# Fitting a nanobody to a DUF4145 protein

A surface that mixes hydrophobic side chains, exposed backbone and charges of both signs poses an awkward problem: a binder must cover the greasy parts without stranding the polar ones. The site explored here, formed by helices and loops of a DUF4145 domain-containing protein from Sphingomonadales, had that mixture. All structures and binding effects below were computed by a predictive model, not measured.

The target sequence: MPQTQFKADCPHCLTRSAGFAIVHQWPHRNAGNHAYIIGQCGLCNNGVIVHAIAHNNSSFPDLTRNSVDFIRPKYEMRNFWPSRSIDVPENLPKNVENFYLQGLESLRAERWDAAGAMFRKSLDVGTKLISPELKSESLFSRINTLVERHLLTEAMGQWSHEIRIDGNGAVHDELPETESDANAIQKFTEAFLRYAFTLPSMVAQNRSKRDEKSPANESEKSAG

The starting nanobody (VHH): EVQLVESGGGVVQPGGSLRLSCAASGFTFGDYAMYWYRQAAGIERELIASINNDGRTNYVDSVKGRFTISRDNSENTMYLQMNSLRAEDTGLYYCARTNFPLVPSLDLPEEDIDYWGQGTLVTVSS

Computed backbone of the complex, before any changes:
Amino acid sequence: MPQTQFKADCPHCLTRSAGFAIVHQWPHRNAGNHAYIIGQCGLCNNGVIVHAIAHNNSSFPDLTRNSVDFIRPKYEMRNFWPSRSIDVPENLPKNVENFYLQGLESLRAERWDAAGAMFRKSLDVGTKLISPELKSESLFSRINTLVERHLLTEAMGQWSHEIRIDGNGAVHDELPETESDANAIQKFTEAFLRYAFTLPSMVAQNRSKRDEKSPANESEKSAG
Amino acid sequence: EVQLVESGGGVVQPGGSLRLSCAASGFTFGDYAMYWYRQAAGIERELIASINNDGRTNYVDSVKGRFTISRDNSENTMYLQMNSLRAEDTGLYYCARTNFPLVPSLDLPEEDIDYWGQGTLVTVSS
Repeated sequence: MPQTQFKADCPHCLTRSAGFAIVHQWPHRNAGNHAYIIGQCGLCNNGVIVHAIAHNNSSFPDLTRNSVDFIRPKYEMRNFWPSRSIDVPENLPKNVENFYLQGLESLRAERWDAAGAMFRKSLDVGTKLISPELKSESLFSRINTLVERHLLTEAMGQWSHEIRIDGNGAVHDELPETESDANAIQKFTEAFLRYAFTLPSMVAQNRSKRDEKSPANESEKSAG
Repeated sequence: EVQLVESGGGVVQPGGSLRLSCAASGFTFGDYAMYWYRQAAGIERELIASINNDGRTNYVDSVKGRFTISRDNSENTMYLQMNSLRAEDTGLYYCARTNFPLVPSLDLPEEDIDYWGQGTLVTVSS
């Protein structure tokens, strides 16, 4: 029998628009066009629960027999468990985002060395994008220079001295990455990405919204 | 909404000069990094110069010393001064905006460009 599906961002493997197989469904007792749906991610096999609404129906259709894409506005996912909130900073360059996502995936798989490597790669690419003239410096040295130039905060500079950015200086020890190490570099990487990319882009976008309210645009709003 | 309009292209002899302009509207120009790309016939579009929101610039080696990117945030305009033009500079020149104000790098992938102008043609011929 063909498997029925819906698409959503997977909260487990962080895949955007992942396909979920619908493995069970039951109606909401108090609203006939509502249902609860159990989905299984086609990529990571983890399960989710969706509270869904079919707005243009008197009852919720049996999706266990049909393929369906949850494309708004046909259906609403009122609630989704676990939350689909993917805690990835917005407005990141594609390569930087990709390495960061690989770091998060590795962290969830408890692969601490892989996670640390991917987070450091995200930092390496991101810092080189900001200051390409510093691309020959070590990651640690580059971060310090960015602090001196006020492209990173003094607090971030102090923080970078308390964690293993790049094996910390001239000694390259072979110590395995611990869970604590991987989490520390993850948090520093996230702060960097938000400061260097997310926040500046959000400020620019917010200011551009104010430019859309120019006097010429106001004259177009007159009733006519 | 967001519009980028290039101008200043034309026909010029080798060794000549042109100044390209990119007039921007629909956004706060000074908050964005801006790029110049060029495309010769049969070749992929290439990034040739960048200027970030703070005025930091970068150039590919083939134009360094001959081209100067600049911006006038009060006029919402970016410029490309092109001197000592060569036949190899012939092509369609695009201005582009990224959503990454701080980035002056020439290694930013083209897929990270969010708006393009229509282009202005530069022809360098005898």

Numbering runs sequentially along each chain, not by an antibody scheme. Each step made replacements in the parent sequence, the best binder up to that point.

At the start, the nanobody's CDR3 loop laid P101, L102 and V103 across a largely hydrophobic target patch of L129, I130, A196, F197 and P200. CDR1 met the target helix carrying R207 and D211, while CDR2 reached the target loop around E133.

## Along CDR3 and CDR1

The first step, F100Y, sharply lowered predicted affinity. The binder's phenylalanine had rested against target N91, L92 and P93. Tyrosine adds only a hydroxyl, but the variant could not be placed reliably, so its contacts offered no explanation.

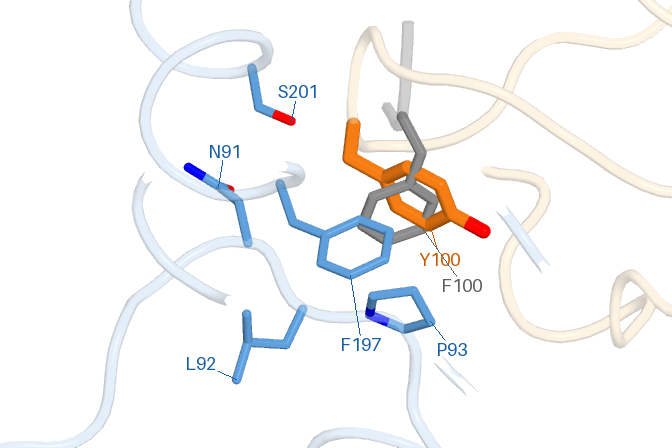
F100Y is overlaid on the parent's pose near target N91, L92 and P93, with the old side chain gray, the new one orange and target residues blue. Only one of the repeated predictions is pictured each time, with dashes for its possible hydrogen bonds; the description keeps to bonds found in a majority of the models.

With F27K/T28Y, the modelled interaction became much weaker. Binder F27 had only grazed target S208, whereas T28 had hydrogen-bonded to target D211 and, through its backbone, to S208. No dependable pose emerged. Losing threonine's hydroxyl or disturbing the fold of CDR1 could each have contributed.

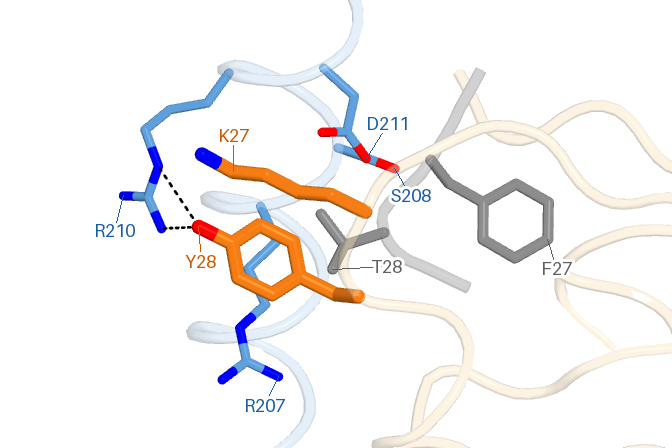
F27K/T28Y is shown beside target R207, S208 and D211.

S105Y was expected to reduce affinity greatly. The small serine had sat against target L129 and P132. A bulky ring may not have fitted there, though the variant's position was too uncertain to tell.

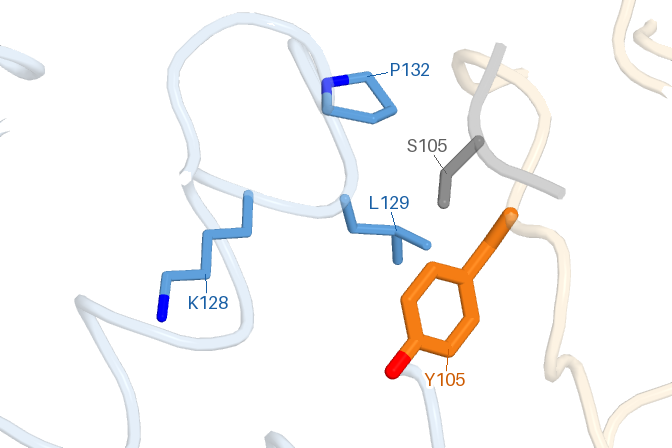
S105Y appears with target K128, L129 and P132.

F29I/F100Y raised predicted affinity and became the parent sequence. Binder Y100 retained the old ring's packing, reached target F197 and hydrogen-bonded to the backbone of target L92. Elsewhere, binder E111 gained a backbone hydrogen bond to target K94, while T28 lost its bond to target S208.

Binder position 29 made no lasting target contact before or after. Since F100Y alone had fared badly, isoleucine may have helped indirectly, adjusting the loops to accommodate tyrosine. F29I was never tried alone.

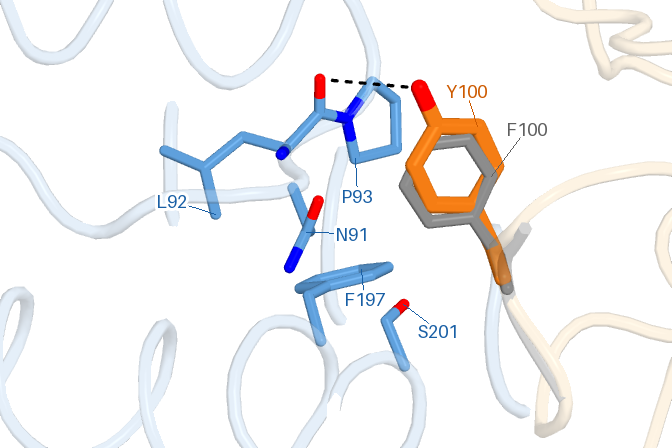
The F100Y replacement is drawn among target N91, L92, P93 and F197.

## Polar contacts in CDR2 and CDR3

Predicted affinity fell with N53V/R56E. Binder R56 had hydrogen-bonded to target S131 and the I130 backbone. Glutamate lost those bonds and put a negative charge near target E133, plausibly causing repulsion. Binder position 53 had no persistent contact in either form, but an indirect effect remained possible.

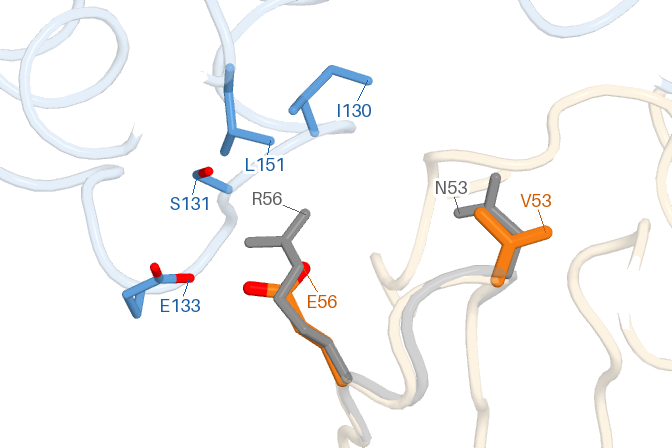
N53V/R56E is shown near target I130, S131 and E133.

The next step, R56L/L108T, made the modelled interaction far weaker. Leucine cannot supply arginine's side-chain hydrogen bonds, and threonine offers less hydrophobic surface than binder L108 had presented to target L129. Without a trustworthy pose or separate tests, the cause stayed unresolved.

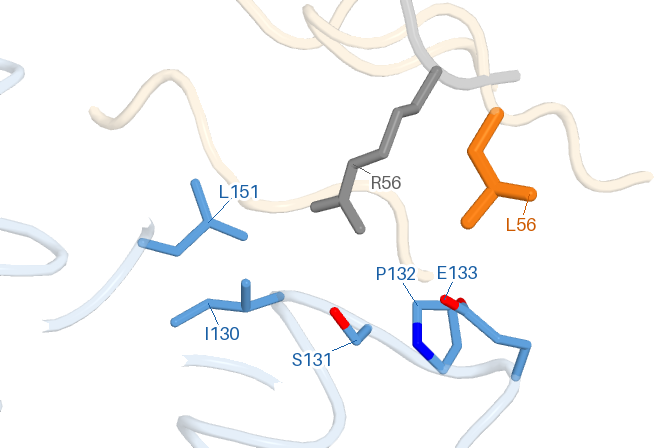
R56L appears alongside target I130, S131, P132 and E133.

N99R was expected to reduce affinity. Arginine preserved asparagine's hydrogen bond to target N91 and its backbone bond to target S201, but lost the bond to target Q205. Neighbouring binder Y100 also came away from target F197. The compact amide probably fitted between these polar partners better than a long, charged chain.

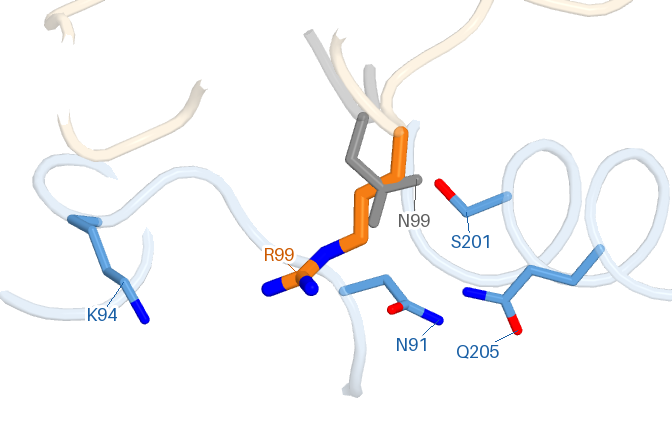
N99R is drawn with target N91, S201 and Q205.

## Around the rim of the interface

With P109I, predicted affinity rose, and the replacement joined the parent sequence. Proline had merely brushed target N95, whereas isoleucine packed against target K94. Lysine has a long hydrocarbon stem beneath its charge, which may have suited this branched neighbour. The gain came despite lost contacts between binder R56, Y100 and L108 and target S131, F197 and L129, respectively.

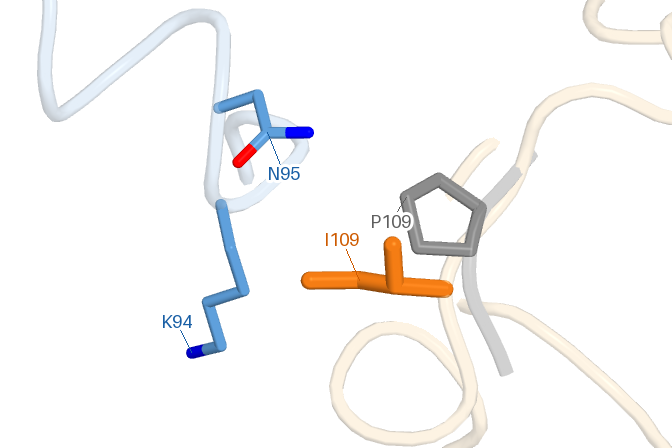
P109I is shown next to target K94 and N95.

G26W left predicted affinity about the same. Glycine had skimmed target S208 and E212, while tryptophan lay against target E212 and K221. This extra peripheral packing brought no evident benefit and was not kept.

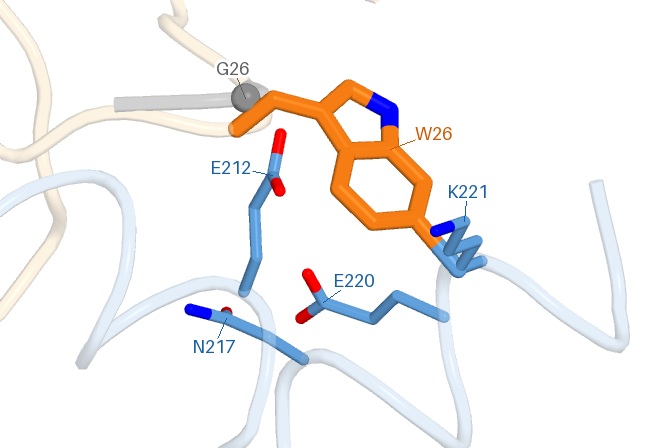
G26W appears near target E212, N217, E220 and K221.

The modelled interaction held steady with G26K. Lysine might have paired with target E212, but it hardly made contact and formed no salt bridge. The parent sequence retained glycine.

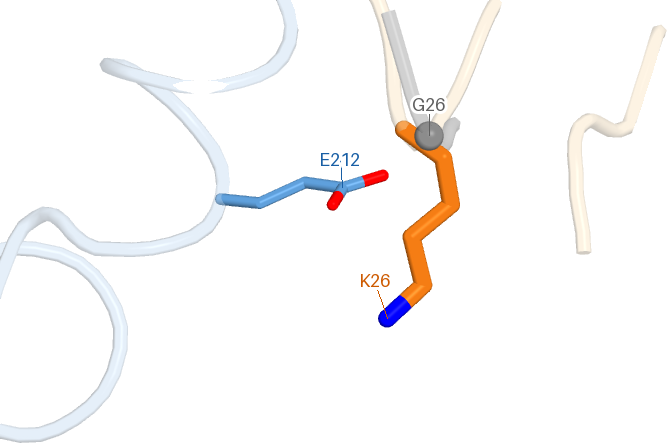
G26K is drawn beside target E212.

D112E lowered predicted affinity. Both acids lay against target P93 and hydrogen-bonded to the backbone of target K94, and the longer glutamate added packing against that lysine. The contacts therefore did not explain the preference for aspartate.

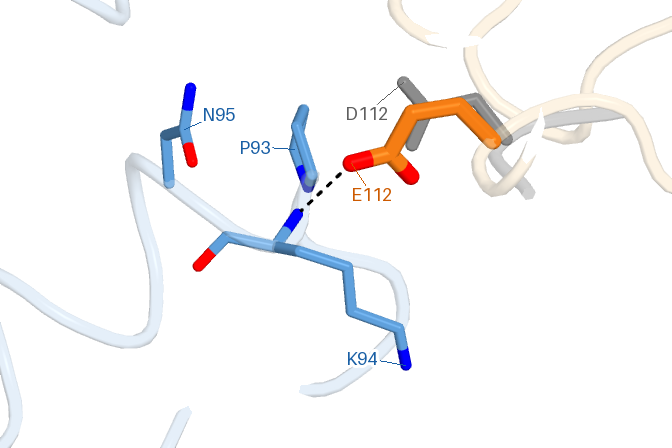
D112E is shown with target P93, K94 and N95.

For N53V/R56I, predicted affinity was lower. Binder R56's hydrogen bond to the target I130 backbone disappeared, and neither new side chain engaged the target consistently. Because isoleucine is neutral, repulsion could not explain both this result and N53V/R56E. Losing arginine, introducing V53, or both might.

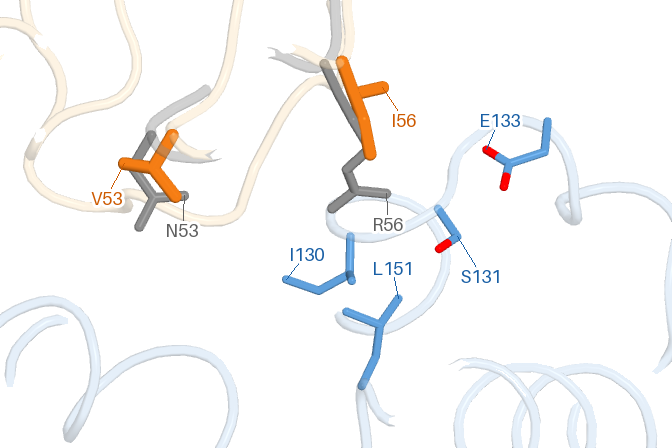
N53V/R56I appears by target I130, S131, E133 and L151.

E111Q made little difference to predicted affinity and was not carried forward. In this parent sequence the glutamate only glanced off target K94, as did the glutamine, suggesting that its negative charge contributed little.

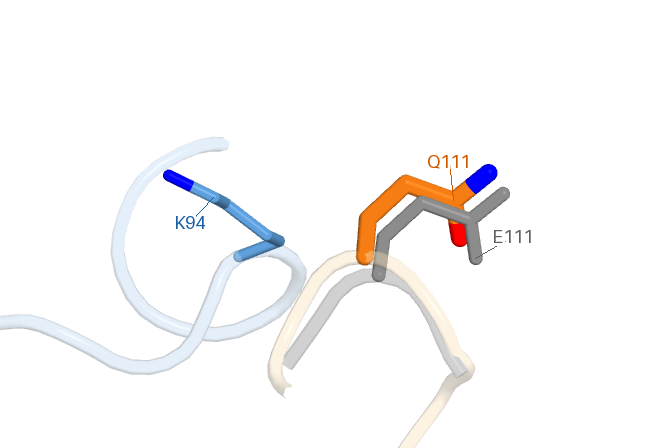
E111Q is drawn next to target K94.

## Facing the target's loops

Predicted affinity fell steeply with R56G/I109S. Glycine gave up the hydrogen bond to the target I130 backbone, and serine gave up the packing against target K94. Binder N99 also lost a hydrogen bond to target S201. Shortening both side chains together left their separate costs unknown.

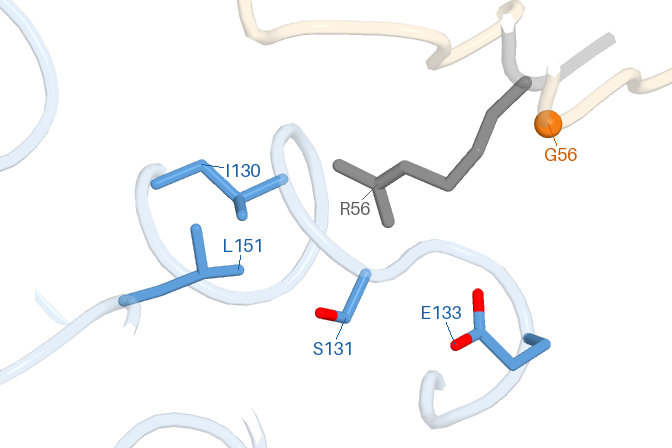
R56G is shown with target I130, S131 and E133.

N99R, now tried in the parent sequence containing I109, made the modelled interaction much weaker. The backbone bond to target S201 survived, but asparagine's side-chain bonds to target N91 and S201 did not. Contacts gained elsewhere, including binder L108 against target L129, apparently could not compensate.

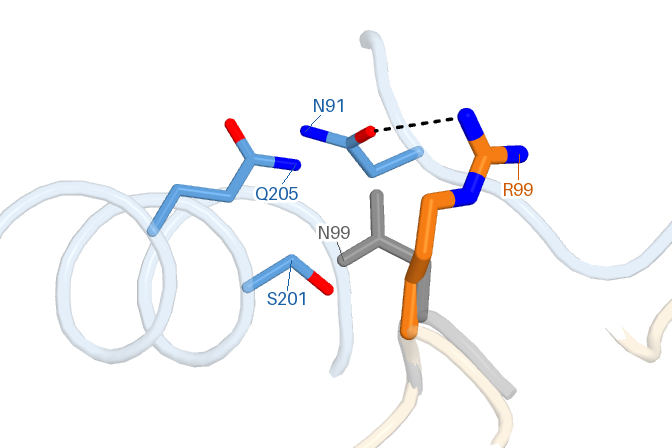
N99R appears among target N91, S201 and Q205.

P104Y was expected to enhance affinity and was kept. Proline had rested on target I130 and P132. Tyrosine held those contacts, extended to target S131 and hydrogen-bonded to target E133. The backbones of binder Y104 and S105 also bonded to the backbone of target L129, and binder Y100 regained target F197.

Unlike proline, tyrosine has a backbone NH and more conformational freedom, so the benefit may have come from the main chain as well as the ring. It came even though binder R56 lost its bond to target I130 and N99 lost its side-chain bond to target S201.

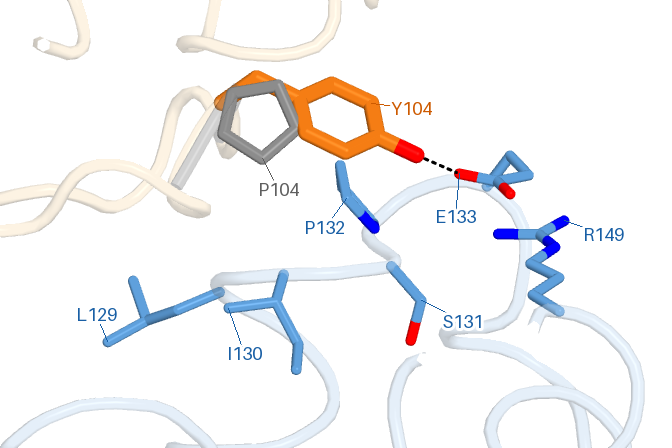
P104Y is drawn against target L129, I130, S131, P132 and E133.

## The interface as a whole

The best design carried F29I/F100Y/P104Y/P109I. Its predicted affinity was far higher than the starting nanobody's, and its interface was modelled with confidence.

The final sequence: EVQLVESGGGVVQPGGSLRLSCAASGFTIGDYAMYWYRQAAGIERELIASINNDGRTNYVDSVKGRFTISRDNSENTMYLQMNSLRAEDTGLYYCARTNYPLVYSLDLIEEDIDYWGQGTLVTVSS

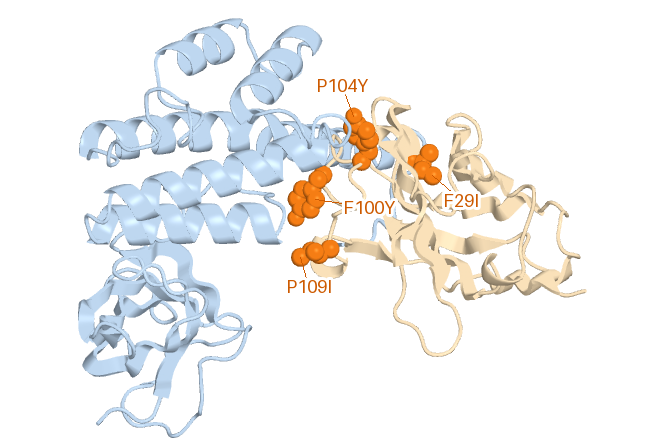
The final complex shows the target in pale blue and the binder in pale orange, with side chains changed from the start as orange spheres.

The predictions favored a CDR3 with a hydrophobic centre and hydrogen-bonding edges. Binder P101, L102 and V103 covered the central patch, although they were never varied. On either side, tyrosines combined packing with polar bonds: Y104 at the target's L129 to E133 stretch, and Y100, favored only alongside I29, at target L92. Near target K94, the preferred binder residues were hydrophobic I109, though its contact was not steady in the final model, and the short acid D112.

The predictions also favored keeping a compact amide at binder position 99 and a small serine at 105. In CDR1, T28, D31 and Y32 supplied polar partners for target D211, R207 and S208. Retaining binder R56 looked prudent, but it was never replaced alone and ended up beside the like-charged target R149.

The binder changes to avoid, by these predictions, were arginine at 99, tyrosine at 105, glutamate at 112, the F27K/T28Y pair and probably an acid at 56 facing target E133. Adding bulk or charge at binder position 26, or neutralizing 111, offered no clear predicted gain.